The starting design was a nanobody (VHH) that sat against a helix and the neighboring strands of an acyl-ACP thioesterase from Gammaproteobacteria. Nothing was tested at the bench, and all structures and effects on binding described here are computed predictions. Residues are numbered sequentially along each chain, not by an antibody scheme.

Target sequence, possibly a single domain of the enzyme: MNNYHFPIQVVAADIDEMGHVNNARYVNWMQDAATAHWVNITSAQQRSNYLWVVRRHQIDYLRPALMGDALVCQTWVDNCRGALCTRHYRITRGEELLLRAYSQWCMIGNINKQARPMRIPKDIVALFAKAP

Starting nanobody sequence: QVQLVESGGGLVQPGGSLRLSCVASGFTSSVYEMNWFRQAPGKEREFVAGVNWNGDKTYYADSVKGRFTVSRDDAKNTVYLQMNSLKPEDTGVYYCKREAFILGGGLWGQGTQVTVSS

Co-folded model of the target and the binder:
Amino acid sequence: MNNYHFPIQVVAADIDEMGHVNNARYVNWMQDAATAHWVNITSAQQRSNYLWVVRRHQIDYLRPALMGDALVCQTWVDNCRGALCTRHYRITRGEELLLRAYSQWCMIGNINKQARPMRIPKDIVALFAKAP
Amino acid sequence: QVQLVESGGGLVQPGGSLRLSCVASGFTSSVYEMNWFRQAPGKEREFVAGVNWNGDKTYYADSVKGRFTVSRDDAKNTVYLQMNSLKPEDTGVYYCKREAFILGGGLWGQGTQVTVSS
């Protein structure tokens, strides 16, 4: 599996009035990690052809992130079937697991300005499966 | 709330230079690519130059290679387009765009006019 590690620095803007990282902020970090991974493994030409729509997030909030934390989001993709795939996430602080999640993503064709679900091409599936 | 604002356009003689700025505000993420496009009157918007999210790759249309340089300064949330050796055919409205990963996630700025004439 192609595993990507995305660094995250928790800042004051991430903290809500309850003194914890806002739960919606974790979803933003998950999307940032997904975007960074996609850009890292693909070419600009490939990216011009494809967009994504999320269908589902399932998120286990295990421990809160705190102001000033340095976190890492590990992410990878498997189970590509038709237009759909599963993206996995683990957010850690050192060895401590803070969040475990997965998302179901649908690939959208961006060719000729028509946005339709499309089968994930074999070359893209291979990029997700390739060990770094 | 989220917006891209271009500046630095103007009137310049052929052979001259301009530096355009695109300031991003209201975004919670910086991991998107930033691209410059331009549109001459009566024509479709065309790609000019782009830079990826961490700044390590740049892309140029053939018509501007060697003359234009794109860069970004993440501390200022700004992307620049340095335009040298300007030609009349470079005239148009220049737009910055944040490219999408997710369908519907892209955003255009309002544009800045560049006019190259004697």

From CDR1, Ser29 hydrogen-bonded to target Asp32, Val31 rested against target Phe6, Asp32 and Thr35, and Glu33 formed a salt bridge with target Arg47. Trp53 of CDR2 lay on target Ala36. In CDR3, Phe101 nestled among target Ala34, Thr35, Trp38, Trp52 and Trp105, Ile102 met target Gln31 and Trp105, and Leu103 covered target Leu51, Val53, Ile108 and Ala115. The main chains of Phe101 and Leu103 also hydrogen-bonded to that of target Trp52, tying the loop to a strand.

The first design introduced G105S into CDR3, and the modelled interface improved. The glycine had made no lasting contact, and the serine only grazed target Gln31. So light a touch hardly explains the gain, although serine is less flexible than glycine and may have steadied the loop. This design became the running best.

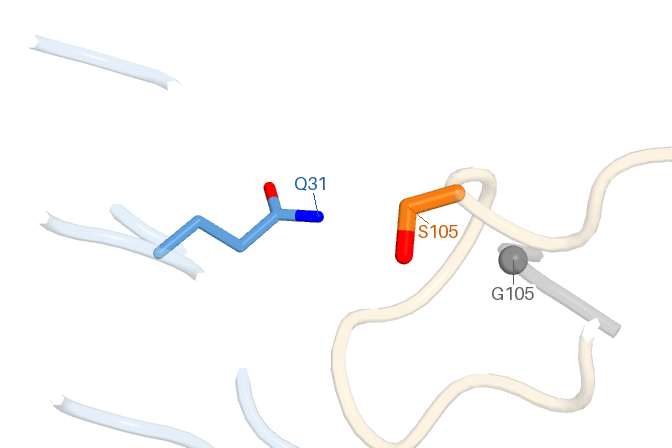
The G105S swap beside target Gln31, with the old side chain in gray, the new one in orange and target residues in blue. These views use one predicted model apiece and draw its polar contacts as dashes; a bond that most other predictions lack is treated as absent in the text.

A100S, also in CDR3, was computed to be strongly unfavorable. Alanine and serine alike merely brushed target Leu51, so the contacts offered no reason why an added hydroxyl should cost so much in this background. The running best kept its alanine.

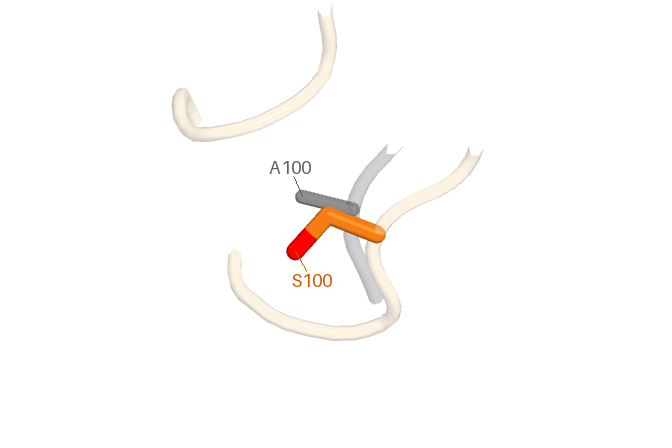
The A100S swap, with no target residue near enough to be drawn.

Pairing V31Y with Y32L in CDR1 was predicted to be very harmful. In the running best, Val31 fitted against target Phe6, Asp32, Thr35 and Ala36, while Tyr32 lay over target Asp32 and Thr35 and hydrogen-bonded to Gln31 and Asp32. The variant could not be placed reliably on the target. A tyrosine may have been too bulky for the valine's site, and leucine lacks a hydrogen-bonding side chain, but the two effects could not be separated. Both swaps were dropped.

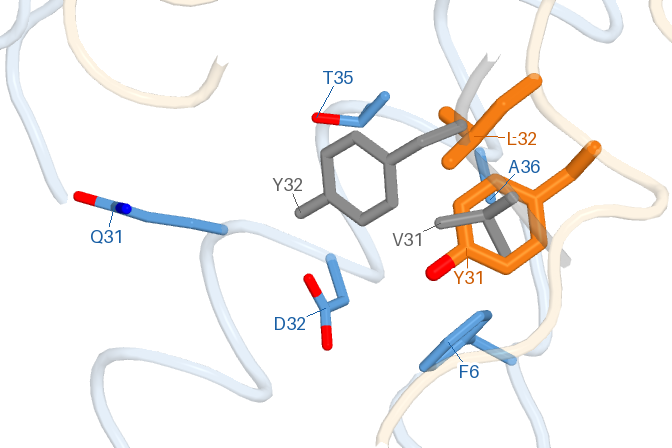
V31Y and Y32L, shown with target Phe6, Gln31, Asp32, Thr35 and Ala36.

With V31I in CDR1 and W53F in CDR2, the modelled interface deteriorated. Isoleucine kept the valine's contacts with target Phe6, Asp32 and Ala36 but not with Thr35. The tryptophan, which in the running best lay on target Thr35 and Val39, gave way to a phenylalanine that reached only Val39. Both swaps preserved hydrophobic character yet withdrew from the same threonine. Neither could be blamed individually, and neither was kept.

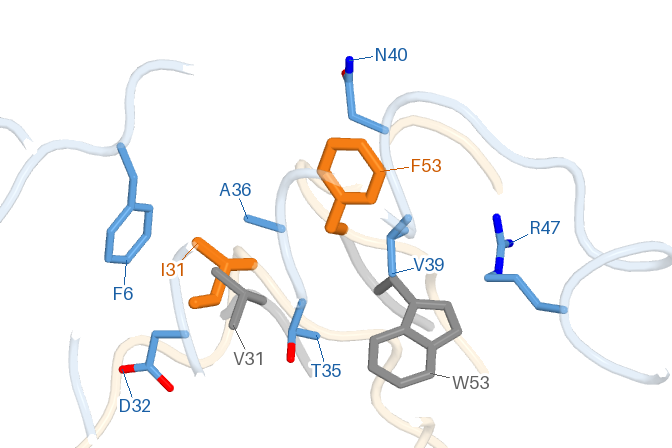
V31I and W53F amid target residues including Phe6, Asp32, Thr35, Ala36 and Val39.

The next design combined Y32L in CDR1 with F101T in CDR3 and was computed to be highly unfavorable. Tyr32 had supplied hydrogen bonds to target Gln31 and Asp32. Phe101 had at this stage leaned on target Thr35, Trp38, Val39 and Arg47, with its backbone bonded to Trp52. No dependable binding geometry emerged once both rings were gone. A small, polar threonine would be expected to fill the phenylalanine's space poorly, though its share of the loss was unknown. The running best was unchanged.

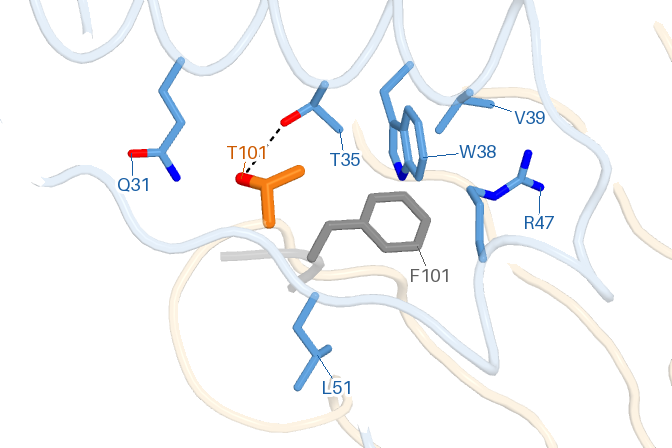
F101T, shown with target Gln31, Thr35, Trp38, Val39, Arg47 and Leu51.

W53S in CDR2, made together with G106E in CDR3, was predicted to be helpful. Serine retained contact with target Val39 while giving up the tryptophan's contact with Thr35, and position 106 had no persistent partner as either glycine or glutamate. The large ring was evidently dispensable, but these contacts did not explain the gain or show which swap produced it. Both joined G105S in the new running best.

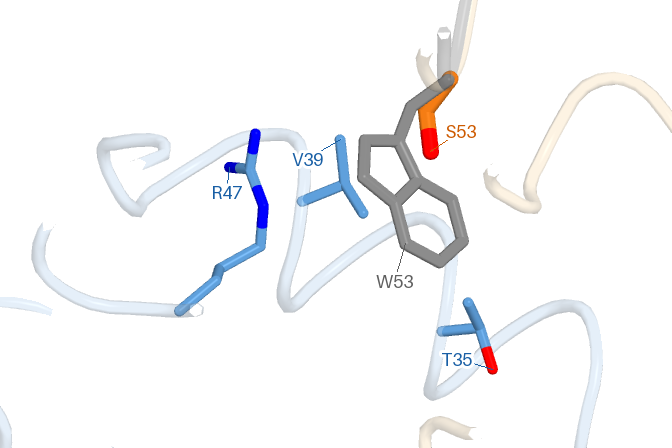
W53S, shown with target Thr35, Val39 and Arg47.

When F27N in CDR1 was combined with F101L in CDR3, the modelled interface deteriorated sharply. Phe27 had only skimmed target Arg25 and Asp32, whereas Phe101 was now seated among target Ala34, Thr35, Trp38, Trp52 and Trp105. The variant's position on the target was too uncertain for new contacts to be read. Either swap could have been responsible, since even a lightly contacting phenylalanine can support the shape of its own loop. The pair was discarded.

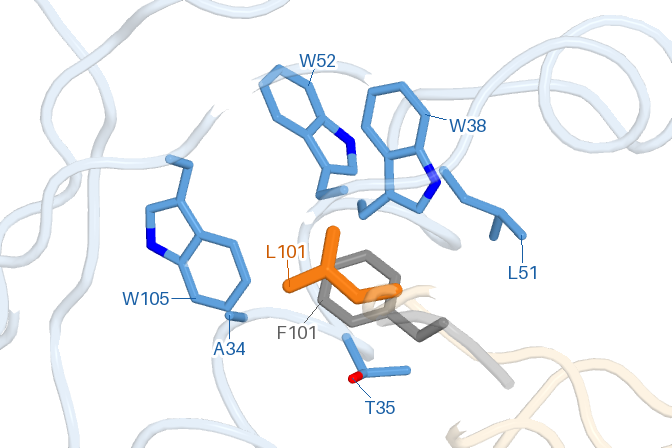
F101L among target Ala34, Thr35, Trp38, Leu51, Trp52 and Trp105.

A100S was then tried on the updated running best, and it was computed to be favorable. As before, both side chains made only a glancing contact with target Leu51, which left the reversal unexplained. The background now included Ser53 and Glu106, and Phe101 next door sat differently, so the effect of the serine may have depended on how CDR3 was arranged. Ser100 was carried forward.

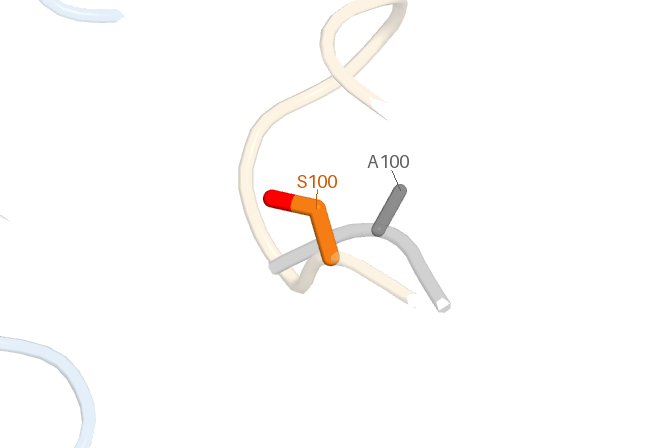
A100S in the updated background, with no target residue close enough to appear.

A design bearing G26E in CDR1 and L103P in CDR3 was predicted to be severely harmful. The backbone of Gly26 had hydrogen-bonded to target Arg25, while Leu103 had touched target Val53 and bonded, main chain to main chain, with Trp52. The variant found no trustworthy placement. Proline lacks an amide hydrogen and restricts the backbone, so it plausibly disturbed the pairing with the target strand, but the glutamate may also have contributed. Neither was retained.

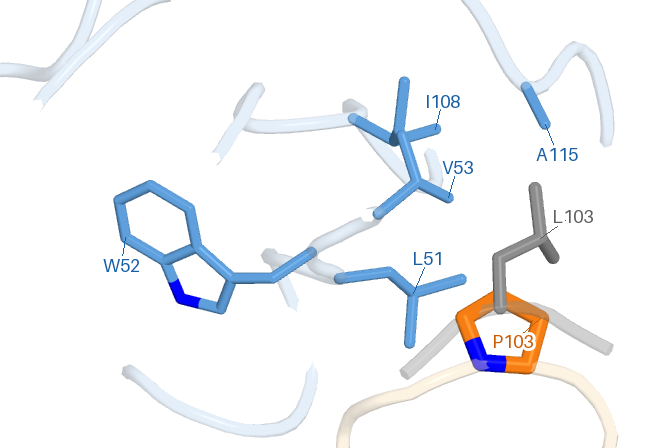
L103P, shown with target Leu51, Trp52, Val53, Ile108 and Ala115.

On its own, F27R in CDR1 was computed to be strongly unfavorable. The arginine reached target Val11 in place of the phenylalanine's faint contacts with Arg25 and Asp32. Binder Thr28 came to rest against target Asp32 but lost its backbone hydrogen bond to it, and the bond from Gly26 to target Arg25 also disappeared. This suggested that the hydrophobic ring helped position its neighbors, a role that a polar asparagine might equally have failed to fill. Phe27 stayed.

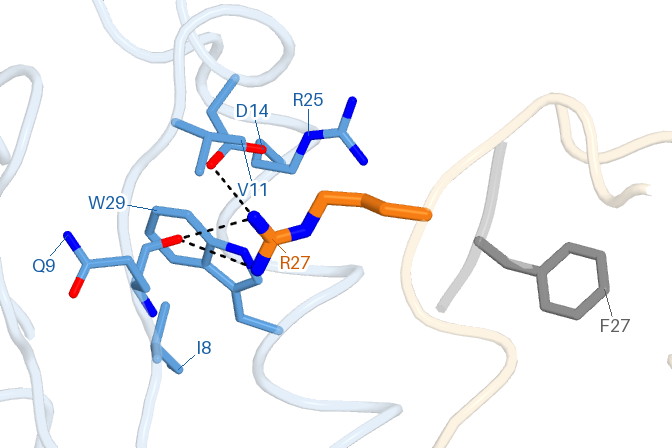
F27R with the old binder laid onto the new pose, shown with target Ile8, Gln9, Val11, Asp14, Arg25 and Trp29.

The modelled interface deteriorated markedly with S100R and I102V, both in CDR3. Arginine pressed against target Leu51, which serine had scarcely reached, while valine kept the isoleucine's contact with target Trp105 and lost that with Gln31. Elsewhere, binder Tyr32 gained a hydrogen bond to target Gln31, and Leu103 gained contact with target Ala115. These additions did not translate into a better design. A bulky charge beside a leucine or the shorter side chain at 102 could have been costly, and both swaps were set aside.

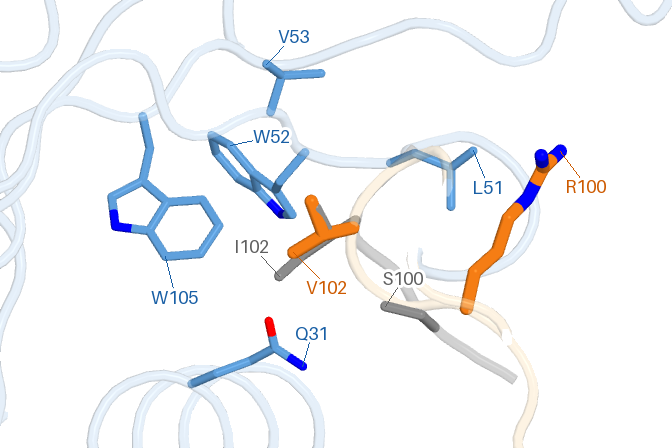
S100R and I102V, shown with target Gln31, Leu51, Trp52, Val53 and Trp105.

G26I in CDR1 was predicted to be harmful. The isoleucine lay against target Ala13 and Arg25, replacing the glycine's backbone hydrogen bond to Arg25. Binder Thr28 meanwhile lost its contact with target Phe6 and its hydrogen bonds to Asp32. Adding a side chain here seemed to pull the loop away from its polar anchors, and the glycine was kept.

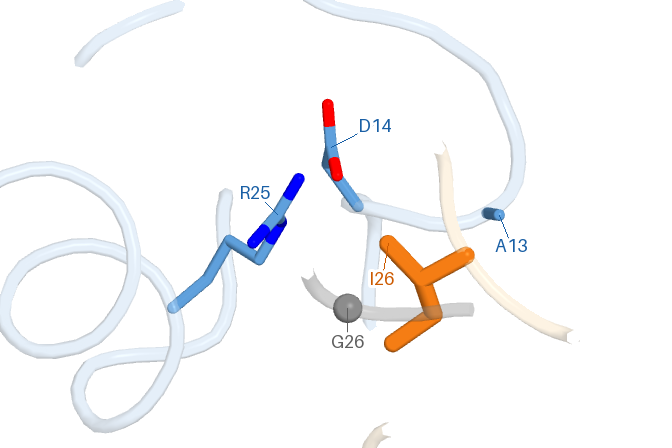
G26I beside target Ala13, Asp14 and Arg25.

F101L, now made alone in CDR3, was predicted to be harmless, with an outcome about level with the running best. Leucine preserved the contacts with target Thr35, Trp38, Trp52 and Trp105 and the backbone bond to Trp52, losing only Ala34. A sizeable aliphatic side chain could apparently stand in for the ring. This pointed to F27N as the likelier culprit in the earlier pair, although that background had lacked Ser100. With no gain, the swap was not adopted.

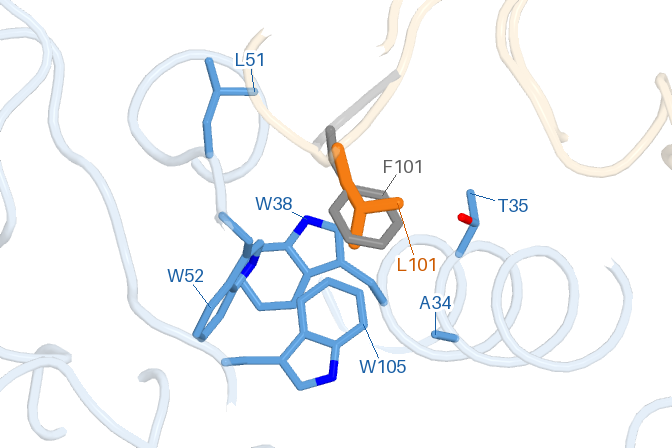
F101L as a single swap, surrounded by target Ala34, Thr35, Trp38, Leu51, Trp52 and Trp105.

Together, the CDR1 swaps G26D and Y32Q were computed to be very unfavorable. Gly26 had bonded to target Arg25, and Tyr32 had covered target Asp32 and Thr35 while hydrogen-bonding to Asp32. In principle aspartate can pair with arginine and glutamine can donate hydrogen bonds, yet the variant had no credible docked arrangement. Loss of the glycine's freedom, the tyrosine's flat surface or both may have been responsible. The running best stood.

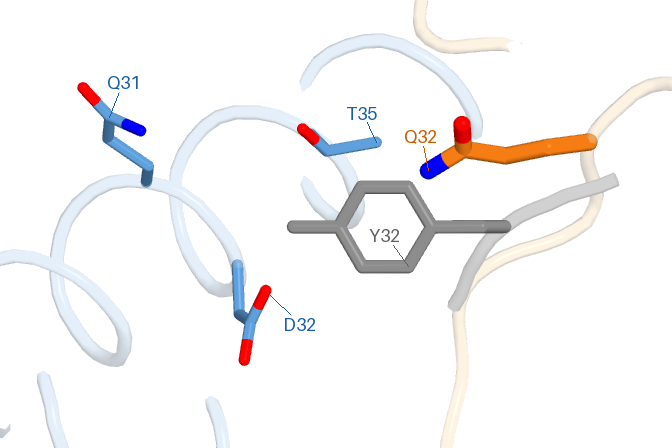
Y32Q, shown with target Gln31, Asp32 and Thr35.

The single CDR1 swap V31L made the modelled interface deteriorate greatly. Like isoleucine before it, leucine held on to target Phe6, Asp32 and Ala36 and lost Thr35. Binder Thr28 also came away from target Phe6. Every larger residue tried at 31 had belonged to a poorer design, which suggested a site closely matched to the size of valine. Val31 was retained.

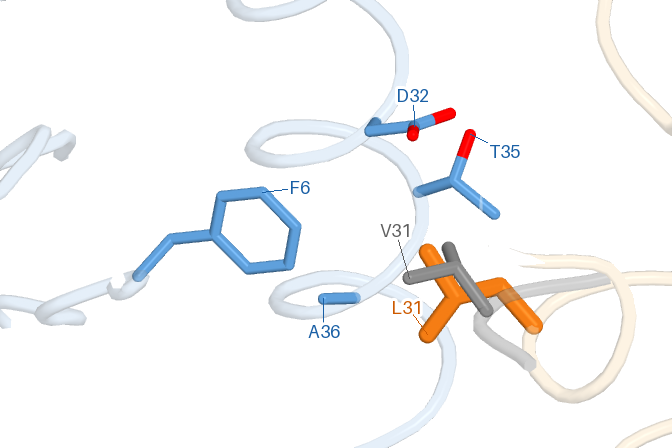
V31L among target Phe6, Asp32, Thr35 and Ala36.

F101Y in CDR3 was computed to be essentially neutral. The tyrosine kept contact with target Trp38 and the backbone bond to Trp52, but traded packing against Ala34, Thr35, Trp52 and Trp105 for Val39 and Arg47, hydrogen-bonding to the arginine. Binder Tyr32 also picked up a hydrogen bond to target Gln31. The new polar interactions appeared to roughly offset the lost hydrophobic ones, and Phe101 remained in the running best.

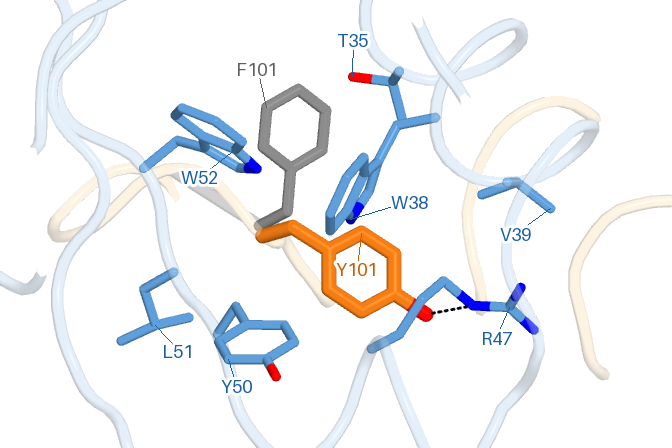
F101Y, shown with target Thr35, Trp38, Val39, Arg47, Tyr50, Leu51 and Trp52.

Tested by itself, Y32L in CDR1 was predicted to be highly harmful. Leucine still touched target Thr35 but neither covered nor hydrogen-bonded to Asp32. Binder Thr28 lost its own hydrogen bonds to that aspartate and its contact with target Phe6. Since glutamine had also appeared in a much poorer design, the site probably benefited from having a ring and a hydroxyl in one side chain. The swap was rejected.

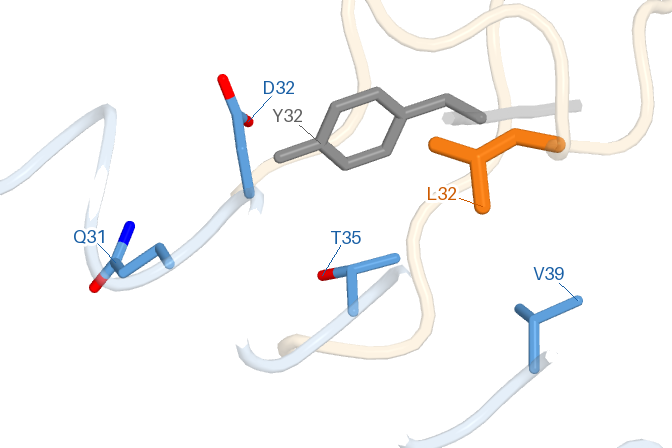
Y32L, shown with target Gln31, Asp32, Thr35 and Val39.

S53K in CDR2 was computed to be strongly unfavorable. Lysine lay against target Val39, which the serine only just touched in the running best. The closer contact did not explain the loss, although a positive charge beside a hydrophobic valine may have been costly. Ser53 was kept.

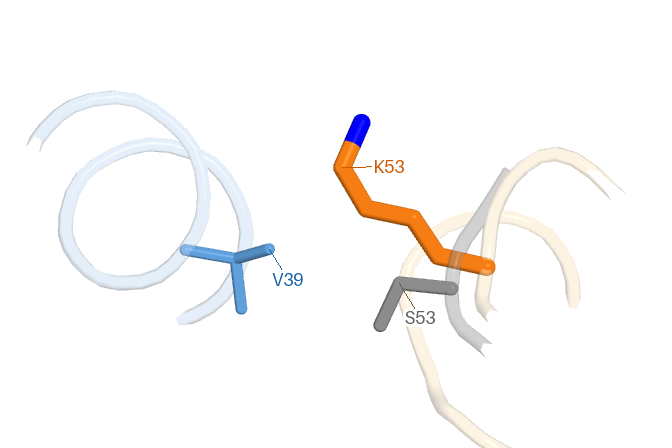
S53K beside target Val39.

The best design overall therefore carried W53S, A100S, G105S and G106E. Its interface was modelled with confidence and was predicted to be far better than that of the starting design.

Final nanobody sequence: QVQLVESGGGLVQPGGSLRLSCVASGFTSSVYEMNWFRQAPGKEREFVAGVNSNGDKTYYADSVKGRFTVSRDDAKNTVYLQMNSLKPEDTGVYYCKRESFILGSELWGQGTQVTVSS

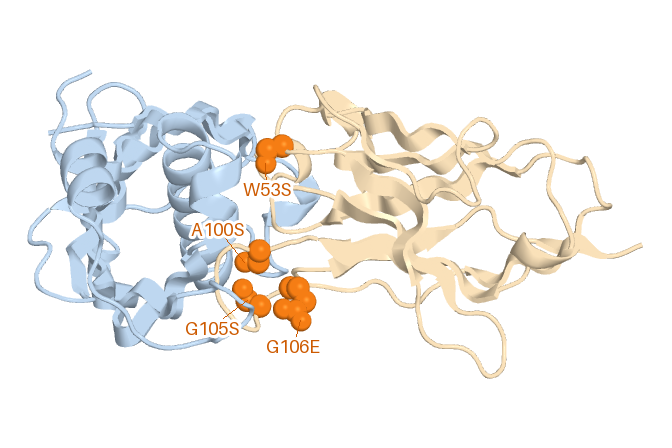
The whole final complex, with the target in pale blue, the binder in pale orange and the side chains that differ from the start as orange spheres.

Against this target, the predictions favored a binder that gripped the helix with CDR1 and the adjoining strand with CDR3. In CDR1, that meant glycine at 26 for the backbone bond to target Arg25, phenylalanine at 27 as a probable loop support, and Thr28 free to hydrogen-bond to target Asp32. It also meant a compact valine at 31 against target Phe6, Thr35 and Ala36, and tyrosine at 32 over target Asp32 and Thr35. In CDR3, position 101 suited a sizeable, mostly hydrophobic side chain near target Trp38, with phenylalanine, leucine and tyrosine faring about equally. The best design also kept Ile102 on target Gln31 and Trp105, Leu103 on target Val53, and the backbone bonds from 101 and 103 to target Trp52.

The predicted gains came at the margins, with serines at 53, 100 and 105, although Ser53 was accepted only alongside Glu106 and Ser100 helped only in the later background. The predictions argued against enlarging positions 26 or 31, replacing the aromatic residues at 27 or 32, and placing lysine at 53. Arginine at 100, valine at 102, threonine at 101 and proline at 103 were suspect as well, though each was seen only in a pair. Added contacts were no guarantee of a better modelled interface, least of all when they came at the expense of the CDR1 hydrogen bonds to target Arg25 and Asp32.